# Editing a minibinder against a DUF6950 family protein

A tyrosine on a strand of the target, a DUF6950 family protein from an unclassified Pseudovibrio, offers a binder both a backbone to pair with and an aromatic ring to lean on. The structures and binding outcomes described here all come from computation, not experiment.

Target sequence: MEDKLGKFLSTQVSVEFEWGQSDCLQFLGLWDRFSTGRERTQYLAGICSTEQEALDYLASAGGELALLTKLFGAKHNGEAQRGDIGLIPTPKGLLGGIYTGRLWVSRFPGRGLSYVKTKADHIWRL

Starting minibinder, 69 residues: MEIKRIGNTLEIKFSDNSTADVFKDGKFYMVNVYDKKTDALAIDVYEFEDTVEIRVSAGGESVIVKFKR

This is the structural model for those sequences.
């Protein structure tokens, strides 16, 4: 069985953070497209270009949980498995991430990828 | 492999030029990975009653970083 997540993450390490294009939400959407072929976040590309615009949009959408539920549907009730997406507590607040089987990986402002030992508040299986 | 400690952060540069920072930020145990790696970067976490250990490996090299809870 091909390791899609490993391949995906290898393409993402060198991608720089950019609001509206390669932020934590679009990171989830790119994984969704890579793994399932669906384009659930791409219509939001470019709608924000700053942190403040992203926060304003998030507030207008009703918060992180409401937005991710609208985009990805019903939450998974159970343990996370490799490739699930989740809403995870991090030092930067509650953000979207992908489960590797050991840690959650997310895209924070800056370069590279951040792996966090944390427990997801909510999980979606793609 | 080069290892540099800067405060609470252990900065690791592997022989294949992969780089990782391992640190604790509040209650969160973190590994930041900055350079493209096509294979072999692995991160494992071991939890004990009073410690958390994070092992970061690339190629044939490995580092275990220990944190007190």
């Amino acid at each position: 069985m091909e390791d899609k997540l490993g391949k995906f993450l290898s393409t993402q390490v060198s991608v720089e953070f950019e609001w509206g294009q390669s932020d934590c939400l679009q990171f989830l959407g790119l994984w969704d497209r890579f793994s399932t072929g669906r384009e659930r976040t791409q219509y939001l590309a470019g709608i924000c270009s700053t942190e403040q615009e992203a926060l304003d949009y998030l507030a207008s959408a009703g918060g992180e949980l409401a937005l991710l539920t609208k985009l990805f549907g019903a939450k998974h009730n159970g343990e996370a498995q490799r490739g699930d997406i989740g809403l995870i507590p991090t030092p930067k607040g509650l953000l979207g991430g992908i489960y590797t089987g050991r840690l959650w990986v997310s895209r924070f402002p800056g370069r590279g990828l951040s792996y966090v030992k944390t427990k997801a508040d909510h999980i979606w299986r793609l | 492999m080069e290892i540099k400690r800067i405060g609470n952060t252990l900065e690791i540069k592997f022989s294949d030029n992969s780089t990782a920072d391992v640190f604790k930020d509040g209650k969160f145990y973190m590994v930041n990975v900055y350079d493209k790696k096509t294979d072999a970067l692995a991160i494992d976490v071991y939890e004990f009653e009073d410690t958390v250990e994070i092992r970061v490996s690339a190629g044939g090299e490995s580092v275990i970083v220990k944190f007190k809870r």

Binder strand 4 pairs with the target backbone around this tyrosine, Y115, while strand 5 adds hydrophobic and charged contacts. Each variant is made from, and compared with, the best design so far, called the parent sequence.

## 1. E47D

Binder E47, on strand 5, lies against target K117 and forms a salt bridge with it. What would you expect from E47D?

Prediction: Expect stronger binding. D47 keeps the bridge without the packing. Binder V52 and the like-charged R69 now approach K117, while binder D44 stops packing against target R102. The shorter acid may let the sheet settle closer to the lysine. E47D is carried forward.

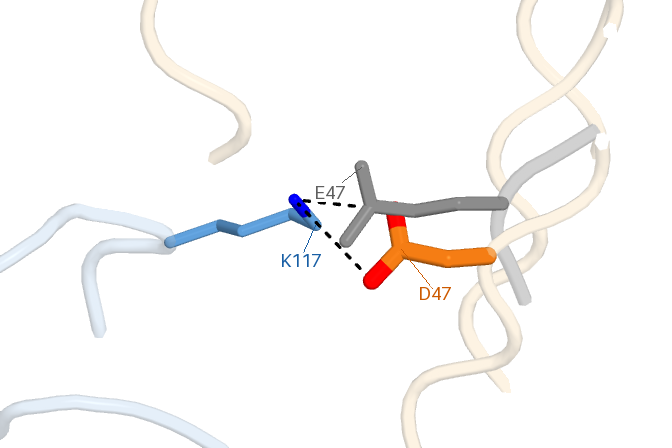
E47D beside target K117, with the old side chain gray, the new one orange and the target blue. Throughout, dashed lines are the polar contacts of just the one model drawn; a bond that most other predictions lack is treated as absent in the text.

## 2. D39N

Binder D39, in a loop, only grazes target S10. How does D39N look for binding?

Prediction: Unremarkable, with binding about unchanged. N39 is just as peripheral, so removing the charge seems to matter little in this pose. The parent sequence stays.

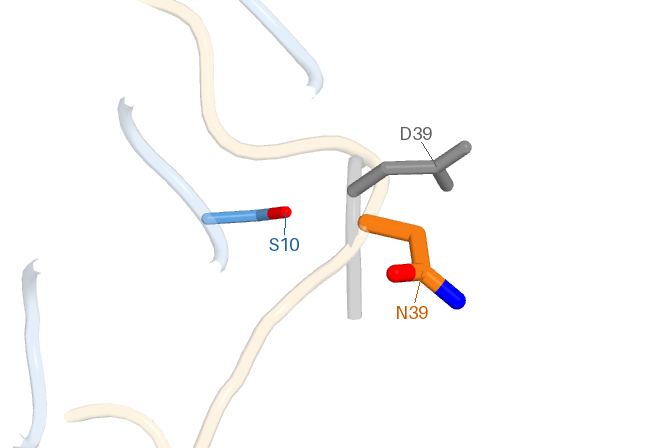
D39N with target S10.

## 3. V33A

Binder V33, on strand 4, rests against target V13 and Y115 and pairs its backbone with L113. Would the V33A variant bind less well than the parent sequence?

Prediction: Yes, far less well. No reliable bound arrangement emerges, so there are no new contacts to read. Alanine probably leaves this hydrophobic patch underfilled. Valine stays.

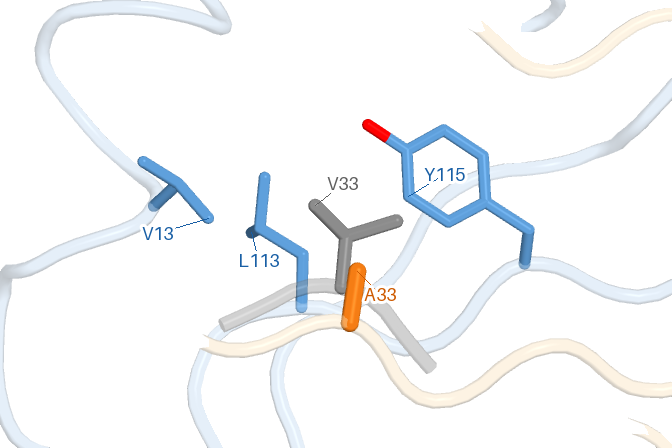
V33A with target V13, L113 and Y115.

## 4. D35S

Binder loop residue D35 forms a salt bridge with target R111. What would you expect if D35S were applied?

Prediction: Expect tighter binding. S35 gives up the bridge but nestles against target V13 and makes a backbone hydrogen bond with it. Binder V33 gains packing with target L113, and binder Y34 with target S14. A small, neutral residue apparently lets the loop lie closer. D35S joins the parent sequence.

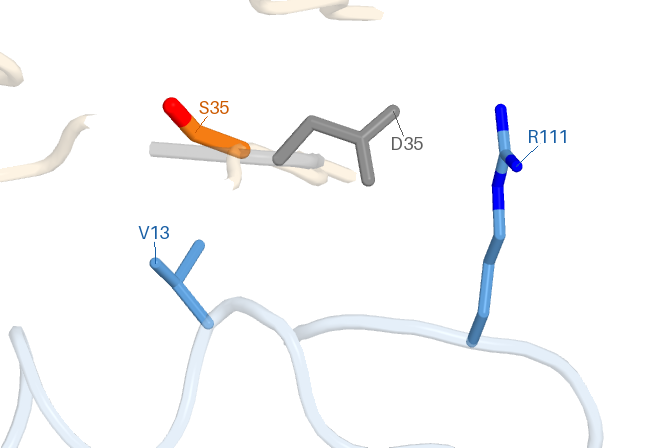
D35S with target V13 and R111.

## 5. D25R

Binder D25, on strand 3, leans on target P91. How does D25R look?

Prediction: Binding is essentially unchanged. R25 touches the same proline, which has no charge to respond to the reversal, a likely reason for the tolerance. The edit is not kept.

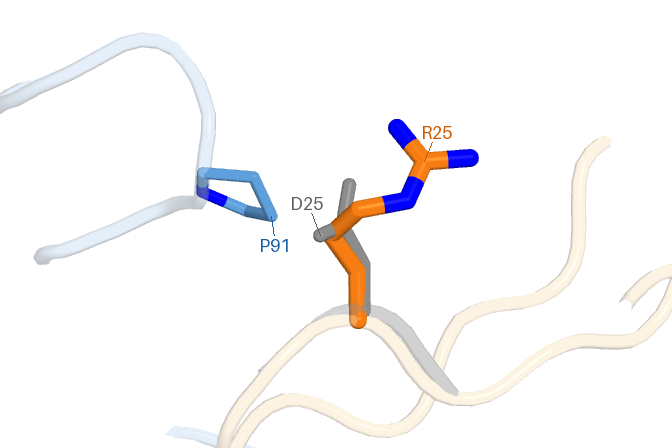
D25R with target P91.

## 6. Y46F

Binder Y46, on strand 5, just brushes target R102. Would the Y46F variant bind less well than the parent sequence?

Prediction: No, about as well. F46 has no lasting contact with the target, suggesting that the hydroxyl adds little. Tyrosine remains.

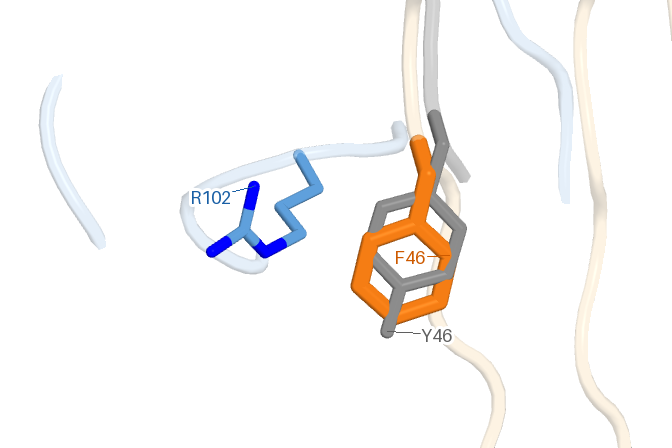
Y46F with target R102.

## 7. Y29M

Binder Y29, on strand 4, lies along target K117, their backbones hydrogen-bonded. What would you expect from Y29M?

Prediction: Expect weaker binding. M29 loses that bond and only skims target Y115, V116 and K117. Despite new contacts elsewhere, binder F28 slips off target P89 and T118, and binder D25 off target P91. The flat ring may steady the strand pairing better than flexible methionine. The edit is dropped.

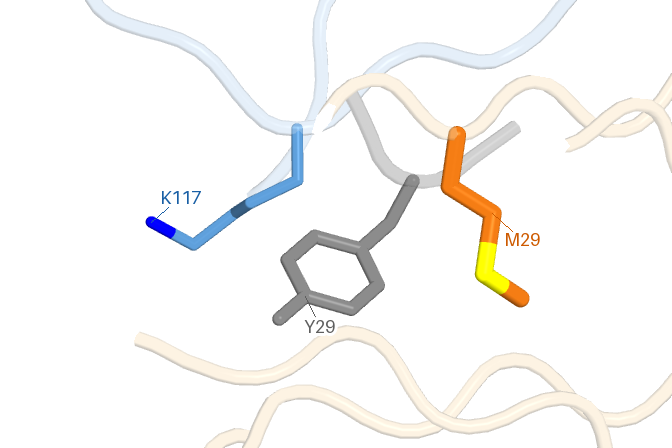
Y29M with target K117.

## 8. D39N

Binder D39 still hardly reaches target S10, though its loop now carries S35. How does D39N look on this parent sequence?

Prediction: Promising, as binding improves. N39 forms a backbone hydrogen bond with S10, although binder Y34 leaves target G112 and binder V45 leaves target L103. Only D35S separates this from variant 2, so the serine probably positions the loop to benefit from the neutral amide. D39N is carried forward.

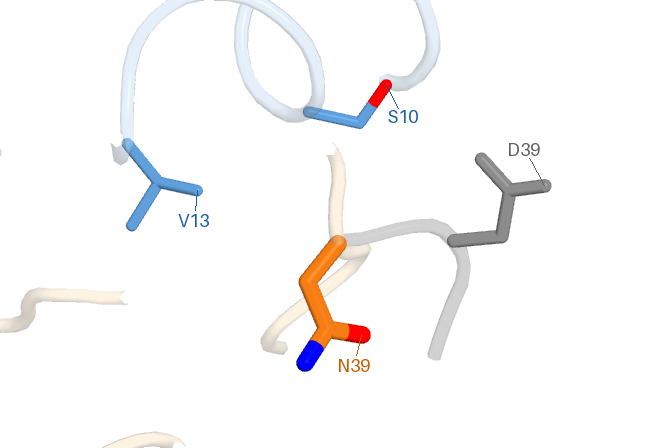
D39N with target S10 and V13, the old binder overlaid on the new pose.

## 9. I43W

Binder I43, on strand 5, sits against target L103 and Y115. Would the I43W variant bind less well than the parent sequence?

Prediction: Yes, much less well. W43 keeps Y115 but loses L103. Binder V45 shifts from target R102 and K117 to L103, and binder N39 loses its bond to target S10. The bulky indole seems to displace neighbouring contacts. Isoleucine stays.

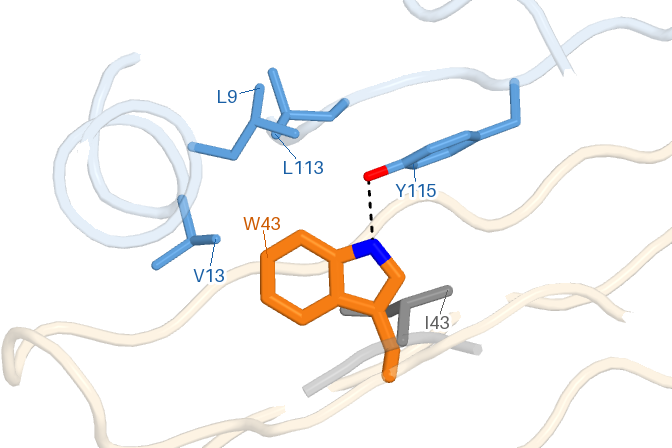
I43W with target L9, V13, L113 and Y115, the old binder overlaid on the new pose.

## 10. D25E

Binder D25 rests on target P91. What would you expect if D25E lengthened this acid?

Prediction: Expect roughly unchanged binding. E25 keeps the proline contact, as arginine does, so neither length nor charge appears critical here. The parent sequence stands.

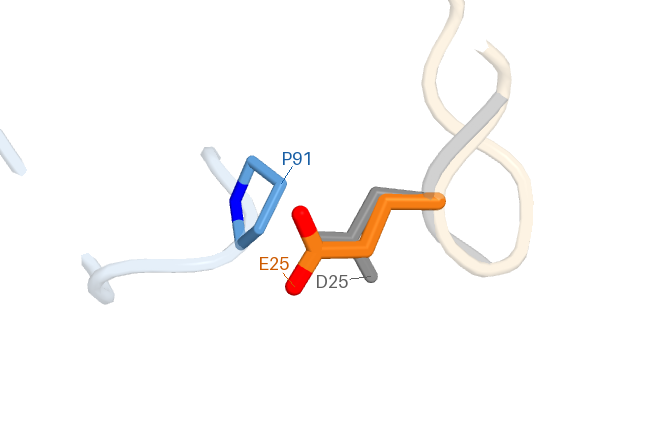
D25E with target P91.

## 11. L41W

Binder loop residue L41 makes only glancing contact with target V13 and Y115. How does L41W look?

Prediction: Poor; binding deteriorates. W41 presses against target L9, S10 and V13 and hydrogen-bonds to Y115. However, binder N39 loses its bond to S10, and binder V33 and V45 lose packing with target L113 and R102, respectively. Accommodating the ring probably costs more than it returns. Leucine is retained.

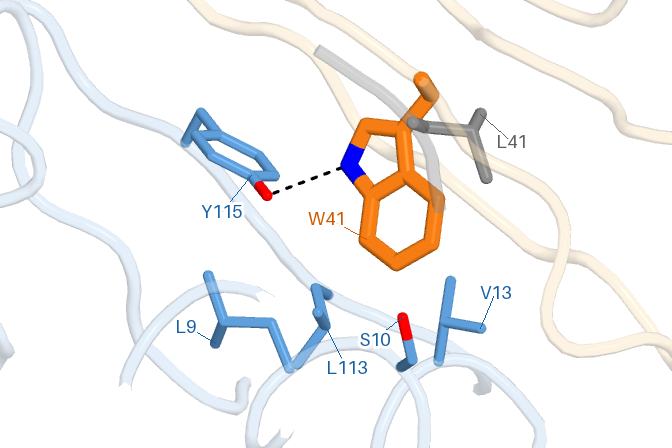
L41W with target L9, S10, V13, L113 and Y115.

## 12. I43Y

Binder I43 spans target L103 and Y115. Would the I43Y variant bind less well than the parent sequence?

Prediction: Yes, by a wide margin. Y43 touches both partners, and binder S35 gains a backbone bond to target S14. But binder Y29 loses its backbone bond to target K117, and binder D25 and M30 leave target P91. As with tryptophan, an aromatic ring seems too large to fit without shifting the sheet. The edit is discarded.

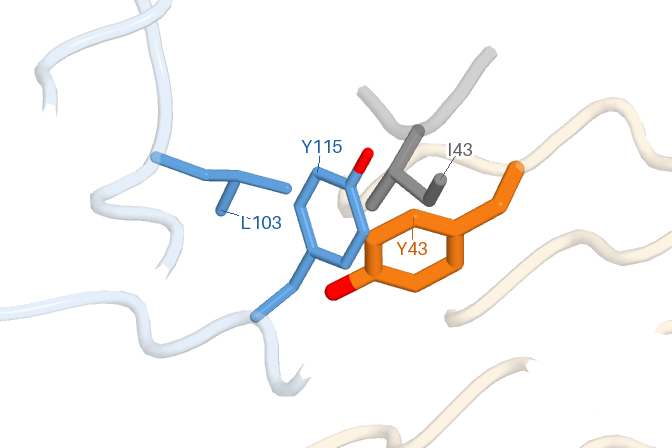
I43Y with target L103 and Y115.

## 13. N32Q

Binder N32, on strand 4, hydrogen-bonds to target S114. What would you expect from N32Q?

Prediction: Expect far weaker binding. Q32 keeps that bond, adds others to the backbone of target F108, P109 and R111, and lies against R111. Meanwhile, binder F28 loses target P89 and T118, and binder Y29 loses its backbone bond to target K117. The longer amide may gain its local bonds by pulling the strand out of position. Asparagine stays.

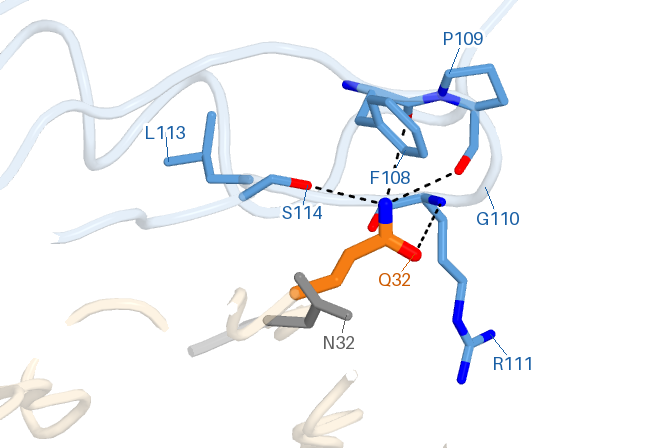
N32Q with target F108, P109, G110, R111, L113 and S114.

## 14. V33M

Binder V33 now fits against target V13, L113 and Y115. How does V33M look?

Prediction: Unfavorable, with weaker binding. M33 retains the backbone bond to L113, but packs only against Y115. A long, unbranched chain probably matches this patch less well than compact valine. The edit is not kept.

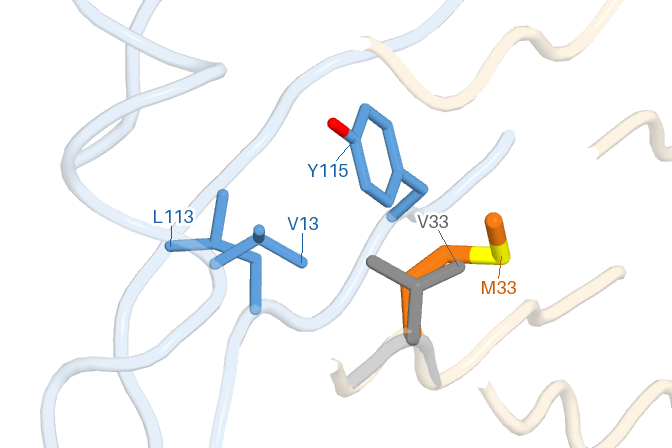
V33M with target V13, L113 and Y115.

## 15. K36Q

Binder K36, in a loop, scarcely meets target S14. Would the K36Q variant bind less well than the parent sequence?

Prediction: No, about equally well. Q36 remains on the fringe, where the charge appears to contribute little. Lysine remains.

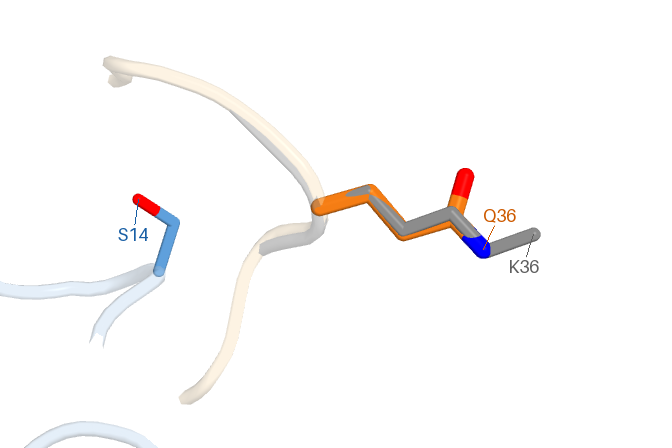
K36Q with target S14.

## 16. V33I

Binder V33 contacts target V13, L113 and Y115. What would you expect if V33I added a carbon?

Prediction: Expect reduced binding. I33 preserves those contacts and the backbone bond, while binder Y34 and V45 regain target G112 and L103, respectively. The contacts do not explain the decline, though alanine, methionine and isoleucine together suggest a narrow preference for valine's size. The edit is dropped.

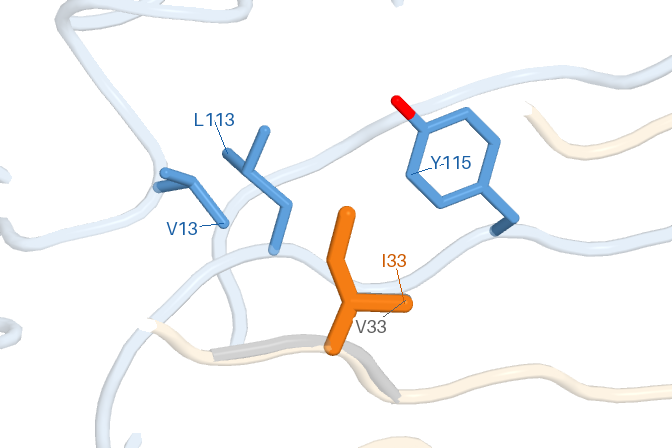
V33I with target V13, L113 and Y115.

## What the target wants

The best design combines E47D, D35S and D39N. It is predicted to bind far better than the start, with a confidently modelled interface.

Final sequence: MEIKRIGNTLEIKFSDNSTADVFKDGKFYMVNVYSKKTNALAIDVYDFEDTVEIRVSAGGESVIVKFKR

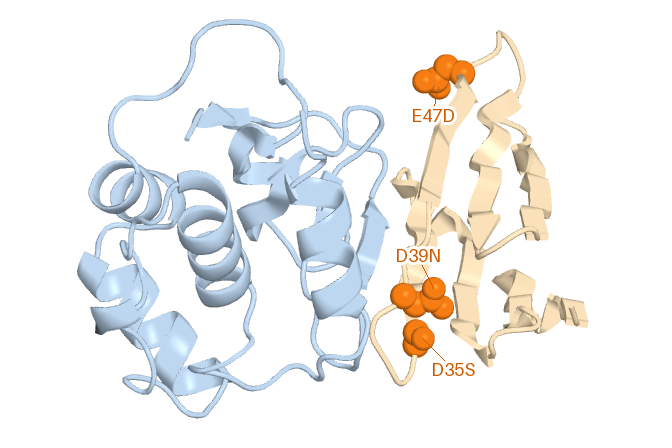
The final complex, with the target pale blue, the binder pale orange and the side chains that differ from the start as orange spheres.

The predictions favor a binder whose strand 4 pairs with target K117, Y115 and L113 through the backbones of Y29, V31 and V33. Along that strand they prefer tyrosine at 29, a short amide at 32 and valine at 33. Binder F28 and M30, never edited, cover the hydrophobic surface around target P91 and V116.

On binder strand 5, they favor branched, aliphatic I43 against target L103 and Y115, and a short acid at 47 facing target K117. In the binder loop, they favor small, neutral S35 and, alongside it, N39, with backbone bonds to target V13 and S10. Binder positions 25, 36 and 46 tolerate the edits tried.

The predictions argue against resizing binder V33, lengthening N32, or placing aromatic bulk at 41 or 43. Extra local contacts appear to be a poor trade when they cost the backbone hydrogen bonds that align the binder.